Designing a nanobody against a DjlA N-terminal domain-containing protein

The target is a co-chaperone DjlA N-terminal domain-containing protein from Phycisphaerae.

Target sequence: MTTSTRPPKFRKAVGLIAAAAMSADGDVDPAEVARYLMACEDLGIPEEEADRNLVAGFARLDSGEAASAVILEAASSVPRKLRPLCYELMVHVVGADRILAKEELDVLADVADALELSRAFTLGHMARFVRTNPDVRVPSVKVIGTMS

Starting nanobody, numbered sequentially along the chain: QVQLVESGGGSVQAGGSLRLSCAASGKIHNLFRFGWFRQAPGKEREGVAALNLVKGSTYYADSVKGRFTVSLDNAKNTVYLQMNSLKPEDTALYYCAAAHSFAGDDLDPDDYEYWGQGTQVTVSA

This is the structural model for those sequences.
């Protein structure tokens, strides 16, 4: 069993934010969950812990909490130095099906705002993600320009 | 709240076939495991077949391998158990179960959160 070197608050926040991001359009794609699990494995987060953290996020959403509220609270627990990595992980997770719908782009903007990341950083990363994943479909250009 | 409703049970002769259906409704958007379990009179509930959507895998009890097939119709939110070459020892109350969790043992009833009321399968010699 691999032991994660990332702080427990980061590991929990990744799961909570991922649950909220995956739920943006009302349905959760198992491919996004599989990407989240792979990302957690790469970070040394045990599968059982990754599972518990994601399920906890879904439970909060099912109880009526807004996705933006879950994201905001979880993001406040992410150590500042790990906030860029947290955002990058969420882009990877929600882009798993190669379609970034408006709802997914909106939730990624919420994640970026909650993590207090600069617009230069988030736009730069999104541009790199789209360039390195040529099959990814993105809604009209104006949606990209409205990310804060 | 998740509701699971089984159907398709009944009586058949040994060697026959049945297809069980499990319709899921409610807050089902994040259910990632579905399982079929059975309980014969005087016995504990046992795992029969399971589908793990995150791992992309199916599991079967040794006693049913090659005879039973589990599948999912995403459009209808319905899980099926196709049971072929039925034997008298397959007689049991069959339950559908589901879970949000994707970790753990897919055939362990303790790892499942939601349960149907069951549908009876009776196989005559």
């Amino acid at each position: 069993m691999t032991t994660s070197t990332r702080p427990p608050k980061f590991r929990k926040a990744v799961g909570l934010i991922a649950a909220a991001a995956m739920s943006a359009d009302g349905d959760v794609d198992p491919a996004e969950v599989a990407r989240y699990l792979m990302a957690c494995e790469d970070l040394g987060i045990p599968e059982e812990e990754a599972d518990r953290n994601l399920v906890a996020g879904f439970a909060r959403l099912d109880s009526g909490e807004a996705a933006s509220a879950v994201i905001l609270e979880a993001a406040s627990s992410v150590p500042r130095k790990l906030r860029p990595l947290c955002y990058e992980l969420m882009v990877h997770v929600v882009g798993a099906d190669r379609i970034l719908a408006k709802e997914e782009l909106d939730v990624l903007a919420d994640v970026a705002d909650a993590l207090e990341l600069s617009r230069a950083f988030t736009l730069g990363h999104m541009a790199r993600f789209v360039r390195t994943n040529p099959d990814v479909r993105v809604p009209s250009v104006k949606v990209i320009g409205t990310m804060s | 709240q998740v509701q699971l409703v089984e159907s398709g049970g009944g009586s058949v002769q040994a060697g026959g076939s049945l297809r069980l259906s499990c319709a899921a409704s409610g807050k089902i958007h994040n259910l990632f495991r579905f399982g079929w379990f059975r309980q014969a009179p005087g016995k504990e509930r046992e795992g029969v077949a399971a589908l793990n959507l995150v791992k992309g895998s199916t599991y079967y009890a040794d006693s049913v391998k090659g005879r039973f097939t589990v599948s999912l119709d995403n459009a209808k939110n319905t899980v099926y158990l196709q049971m072929n070459s039925l034997k008298p020892e397959d007689t049991a109350l069959y339950y559908c179960a589901a879970a949000h969790s994707f970790a753990g043992d897919d055939l362990d009833p303790d790892d499942y959160e939601y349960w149907g009321q069951g549908t009876q399968v009776t196989v005559s010699a």

Nothing here is measured: all structures and effects on binding are a model's predictions.

Q: What does the replacement K27H, in the binder's CDR1 loop, do to the starting design?

A: It scores about the same, so the start remains the running best. Lys27 rests against target Asp62 and hydrogen-bonds to its backbone, while histidine makes no lasting contact. The lysine's interactions therefore seem to contribute little.

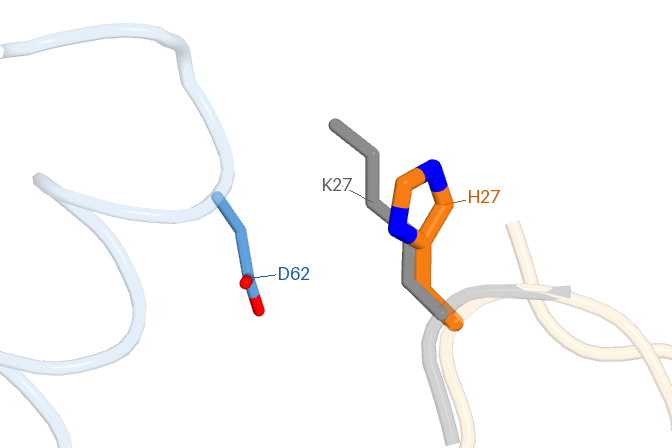
K27H near target Asp62, with the old side chain gray, the new one orange and target residues blue. The close-ups each come from a single predicted structure, whose polar contacts are dashed; the description keeps to bonds found in a majority of the models.

Q: How does S101D, in CDR3, fare?

A: It is predicted to bind far worse and is dropped. Ser101 hydrogen-bonds to target Asp51, and with aspartate the model finds no reliable placement for the binder. A likely cause is that a hydroxyl suited to Asp51 becomes a negative charge that repels it.

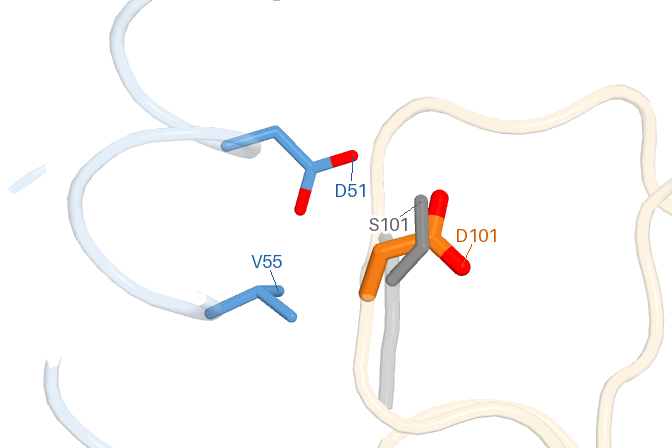
S101D overlaid on the earlier pose, with target Asp51 and Val55.

Q: What follows from F32V in CDR1?

A: The variant scores far below the running best. Phe32 lies against a hydrophobic patch formed by target Val28, Val33 and Phe58. Valine is also hydrophobic, but probably cannot cover the patch as a broad ring does, and the binding arrangement becomes uncertain.

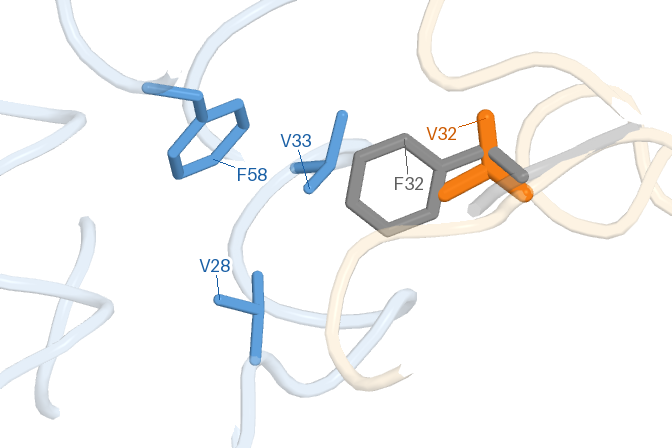
F32V overlaid on the earlier pose, with target Val28, Val33 and Phe58.

Q: In CDR2, what is the effect of V54G?

A: It is predicted to impair binding severely, so valine stays. Val54 fits against Val33 and Ala34 on a target helix, whereas the glycine variant has no well-defined pose. Removing the side chain presumably sacrifices that nonpolar fit and may also loosen the loop.

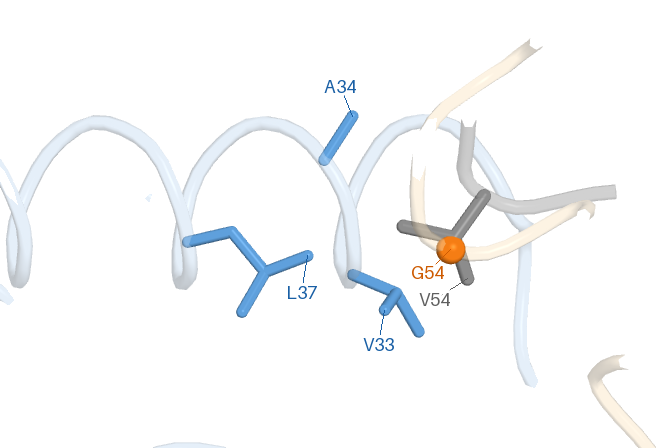
V54G with target Val33, Ala34 and Leu37.

Q: What happens with N30I in CDR1?

A: Predicted binding is far worse. Asn30 touches target Phe58, which might seem a good partner for isoleucine, yet the variant cannot be placed with confidence. Isoleucine branches close to the backbone and has no polar group, which may suit a site beside target Asp62 poorly.

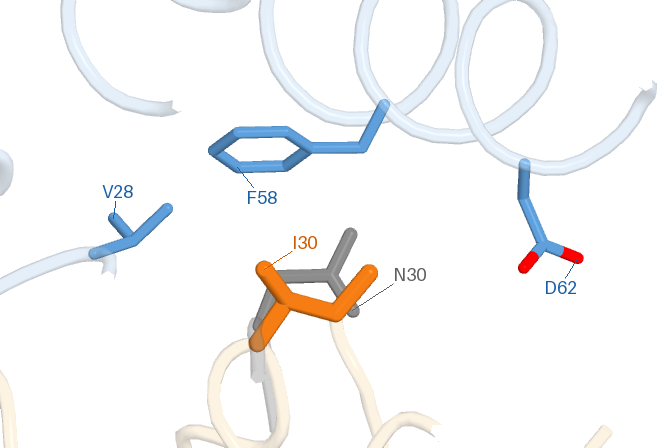
N30I with target Val28, Phe58 and Asp62.

Q: How does the design respond to A103Q in CDR3?

A: It scores far below the running best. Ala103 nestles against target Glu47, Glu48 and Asp51, and its backbone hydrogen-bonds to Asp51. No convincing complex emerges with glutamine, suggesting that there is too little room for a long side chain so close to the helix.

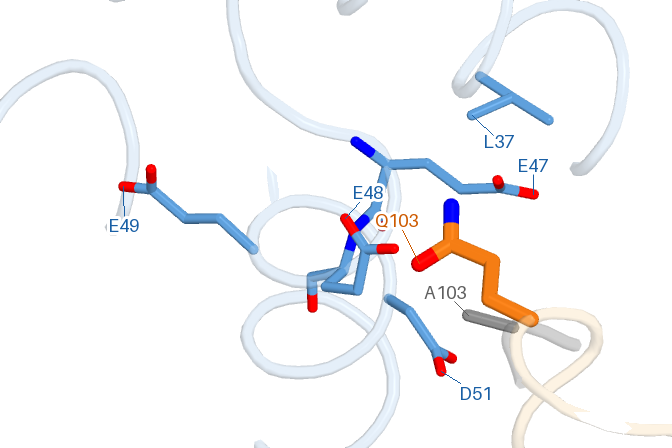
A103Q overlaid on the earlier pose, with target Leu37, Glu47, Glu48 and Asp51.

Q: What does L53F do in CDR2?

A: It is predicted to bind much worse, and leucine is retained. Leu53 sits against target Pro30, but with phenylalanine the binder's position is unresolved. Aromatic rings often pair well with proline, so the difficulty here may be the ring's size or rigid shape.

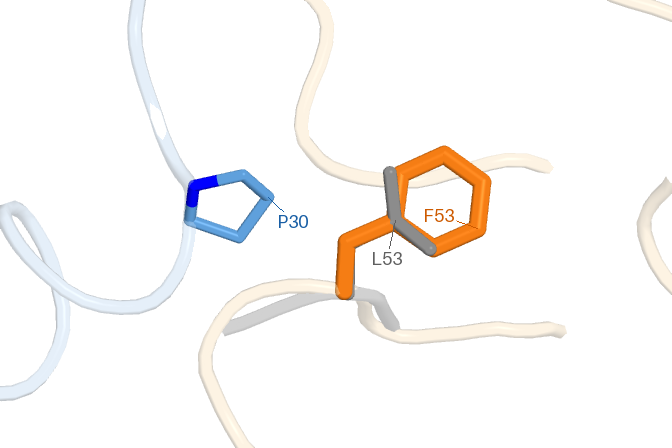
L53F with target Pro30.

Q: Back in CDR3, how does A103S compare?

A: It scores level with the running best and is not carried forward. Serine preserves alanine's contacts with target Glu47, Glu48 and Asp51, including the backbone bond, and adds a side-chain hydrogen bond to Asp51. Small size seems to be what matters, and the extra bond may only repay the cost of taking those polar groups out of water.

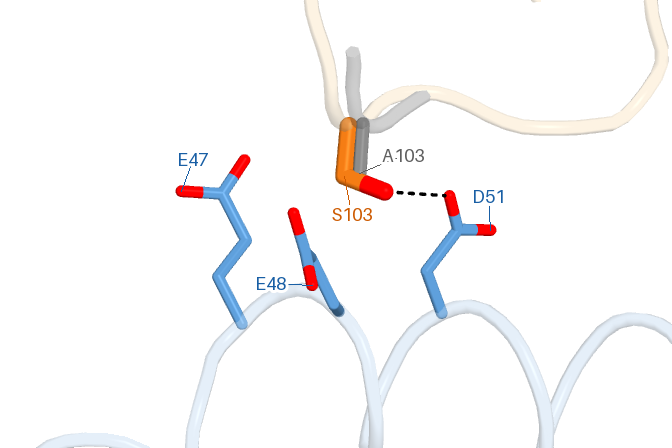
A103S with target Glu47, Glu48 and Asp51.

Q: What comes of K55G in CDR2?

A: The replacement is predicted to impair binding greatly. Lys55 forms a salt bridge with target Glu47, and the glycine variant has no dependable pose. The cause could be the loss of a side chain that reaches Glu47, added loop flexibility, or both.

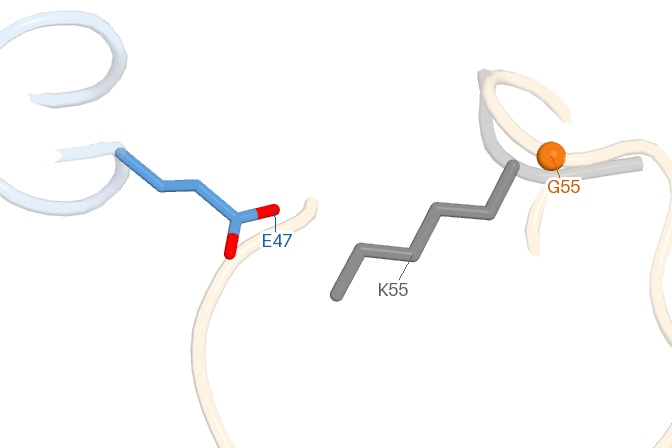
K55G overlaid on the earlier pose, with target Glu47.

Q: How does F102I, in CDR3, turn out?

A: It is predicted to bind better and becomes the running best. Phe102 contacts target Val33, Leu37 and Asp51. Isoleucine gives up Val33 but keeps the others, along with the backbone hydrogen bond to Asp51. Elsewhere, binder Val54 gains contact with target Pro30, while binder Phe32 loses target Phe58. A more compact hydrophobic residue may let the loops settle differently, although the contacts alone do not explain the gain.

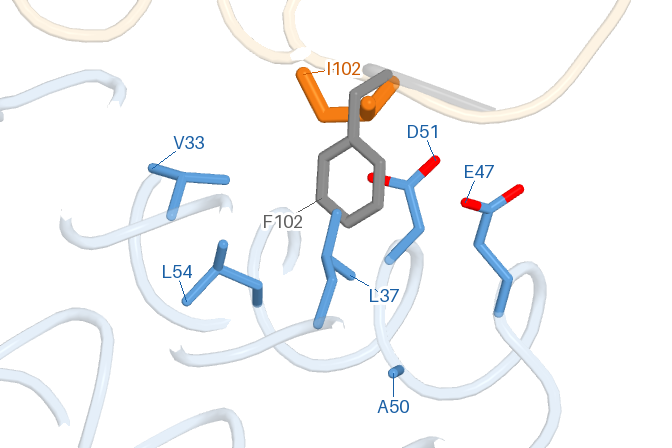
F102I with target Val33, Leu37, Asp51 and their neighbours.

Q: With Ile102 in place, what does H29Y do in CDR1?

A: Predicted binding is essentially unchanged, so histidine stays. His29 hydrogen-bonds to target Asp62. Tyrosine does too, and also leans against target Val28 and Asp62, but the added contact brings no evident benefit.

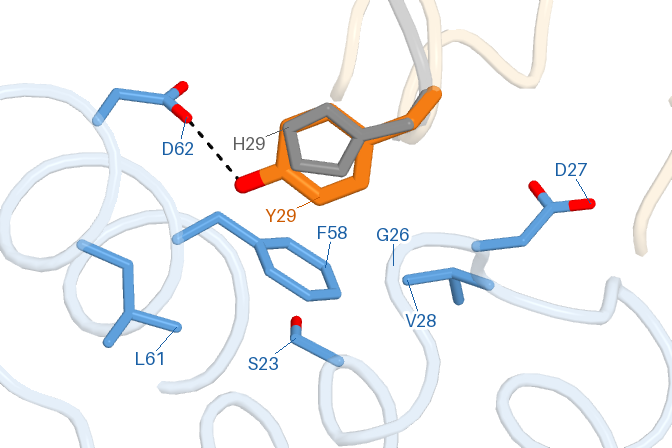
H29Y with target Val28, Asp62 and surrounding residues.

Q: Next door, what is the result of N30G?

A: It scores below the running best. In that design, Asn30 contacts target Phe58 and hydrogen-bonds to Asp62, whereas glycine only grazes Phe58. Binder His29 picks up contacts with target Ser23 and Val28, but binder Val54 loses target Pro30 and binder Ala103 loses target Glu47. The gains at His29 apparently cannot make up for the missing side chain and these more distant losses.

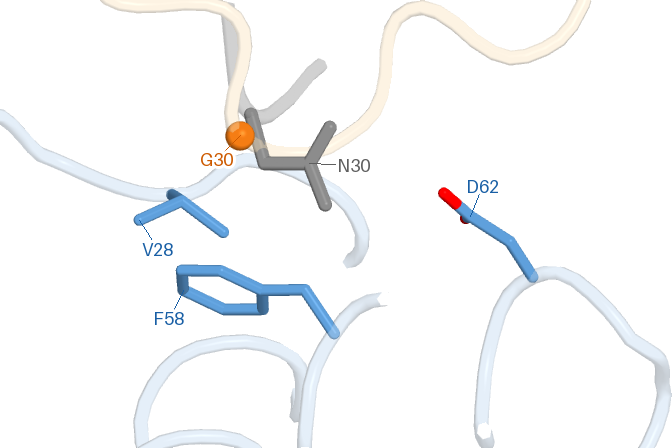
N30G with target Val28, Phe58 and Asp62.

Q: And N30H, at the same position?

A: This is predicted to improve binding, and His30 joins Ile102 in the running best. Histidine keeps asparagine's contact with target Phe58 and its hydrogen bond to Asp62, and now also lies against Val28 and Asp62. Binder His29 loses its own bond to Asp62. A compact polar ring plausibly suits this spot because it offers a flat face to the hydrophobic residues and a nitrogen to the carboxylate.

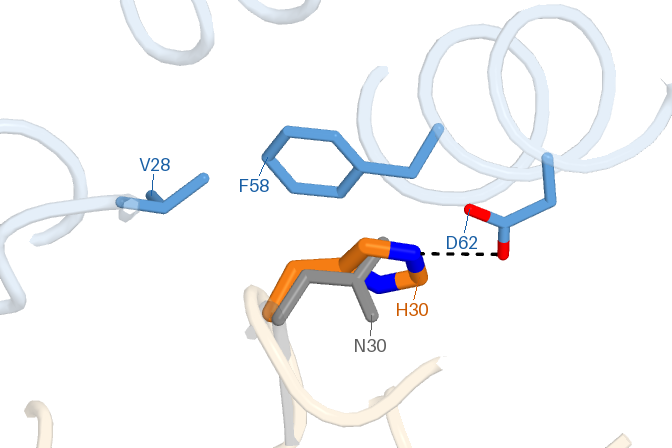
N30H with target Val28, Phe58 and Asp62.

Q: What happens when that histidine is changed by H30R?

A: The design scores far below the running best, which keeps His30. Arginine still touches target Val28 and Phe58 and forms a salt bridge with Asp62, while binder Leu53 loses contact with target Pro30. These changes hardly account for so large a drop, though the long side chain may shift the binder. An attractive charge pair does not guarantee a better prediction.

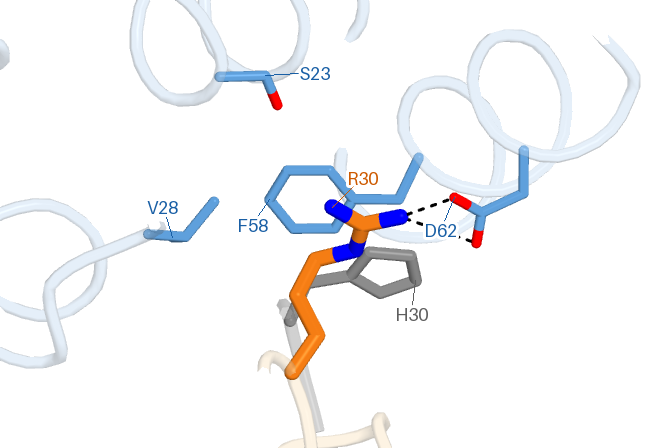
H30R with target Ser23, Val28, Phe58 and Asp62.

Q: How does F32M fare in CDR1?

A: It is predicted to bind far worse. Phe32 now rests on target Val28 and Val33, and with methionine the model cannot settle on a complex. Together with the valine result, this suggests that the position needs the ring's shape as well as its hydrophobicity.

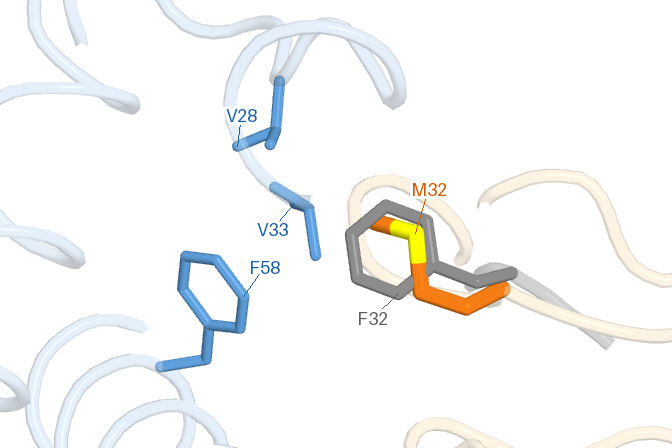
F32M with target Val28, Val33 and Phe58.

Q: What is the effect of K55H in CDR2?

A: It scores about the same, and lysine is kept. In the running best, Lys55 only brushes target Glu47. Histidine hydrogen-bonds to that residue, while binder His30 sits less snugly against target Asp62. Since histidine is mostly neutral, a full positive charge appears unnecessary here, at least in this design.

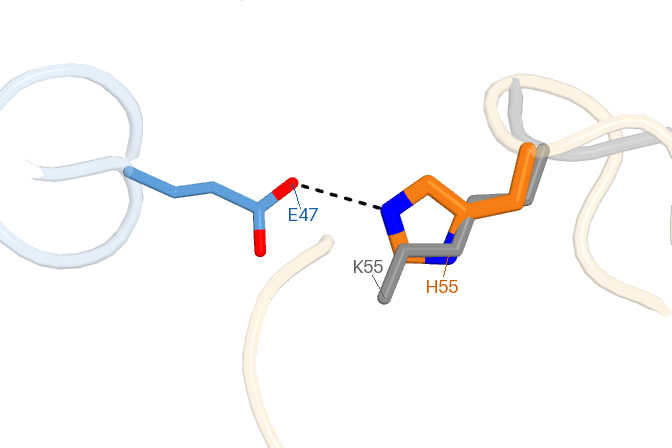
K55H with target Glu47.

Q: How does H29R, in CDR1, compare?

A: Predicted binding holds steady, and the replacement is not adopted. His29 makes a backbone-to-backbone hydrogen bond with target Val28. Arginine instead bonds to the backbone of target Gly26 and forms a salt bridge with Asp62. Binder His30 gains a hydrogen bond to target Ser23 but loses its close fit against Asp62, so the changes may simply offset one another.

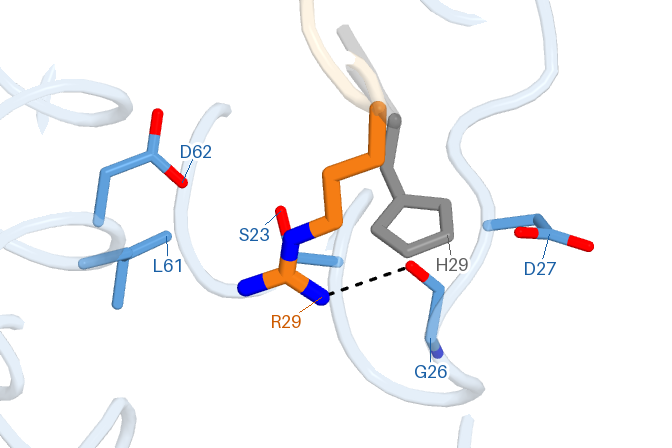
H29R with target Ser23, Gly26, Asp27, Leu61 and Asp62.

Q: What does K27L+D111E, spanning CDR1 and CDR3, do?

A: The pair scores above the running best, and both replacements are kept. Leu27 stays against target Asp62 but lacks lysine's hydrogen bond to its backbone, and binder His30 no longer presses against Asp62, though it still hydrogen-bonds there. Neither Asp111 nor Glu111 in the binder makes sustained contact with the target. The contacts offer no clear reason for the gain, and because neither replacement is tried alone, neither can take the credit.

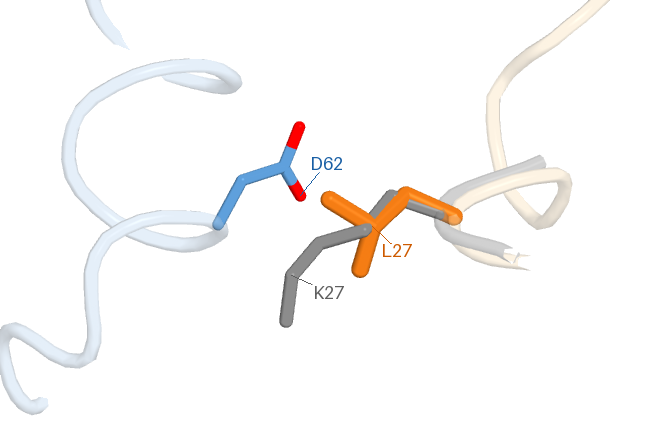
K27L with target Asp62.

The overall best design carries K27L+N30H+F102I+D111E. It is predicted to bind far better than the start, with a confidently modelled interface.

Final sequence: QVQLVESGGGSVQAGGSLRLSCAASGLIHHLFRFGWFRQAPGKEREGVAALNLVKGSTYYADSVKGRFTVSLDNAKNTVYLQMNSLKPEDTALYYCAAAHSIAGDDLDPDEYEYWGQGTQVTVSA

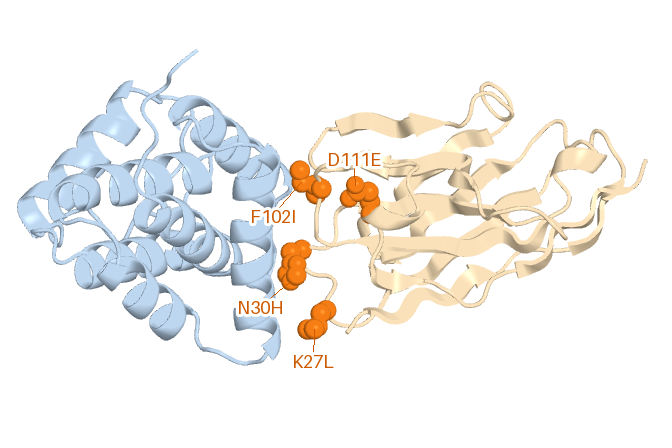
The whole final complex, with the target pale blue, the binder pale orange and side chains that differ from the start as orange spheres.

Against this target, the predictions favor a close hydrophobic fit with polar contacts to the neighbouring acidic residues. In CDR1, that means an aromatic Phe32 over target Val28, Pro30 and Val33, and a compact polar ring, His30, that meets target Val28 and Phe58 while bonding to Asp62. In CDR2, aliphatic Leu53 and Val54 cover target Pro30, Val33 and Ala34. In CDR3, His100 contacts target Val55, isoleucine is preferred to phenylalanine at 102 beside target Leu37, and position 103 should stay small. The backbones of both Ile102 and Ala103 hydrogen-bond to target Asp51.

The predictions disfavor aspartate at binder position 101, glutamine at 103, phenylalanine at 53, glycine at 54 or 55, valine or methionine at 32, and isoleucine, glycine or arginine at 30. Binder positions 27 and 29 are more forgiving, and 55 accepts histidine as well as lysine. Overall, they favor matching a side chain's size and shape to its site over simply adding hydrogen bonds or salt bridges.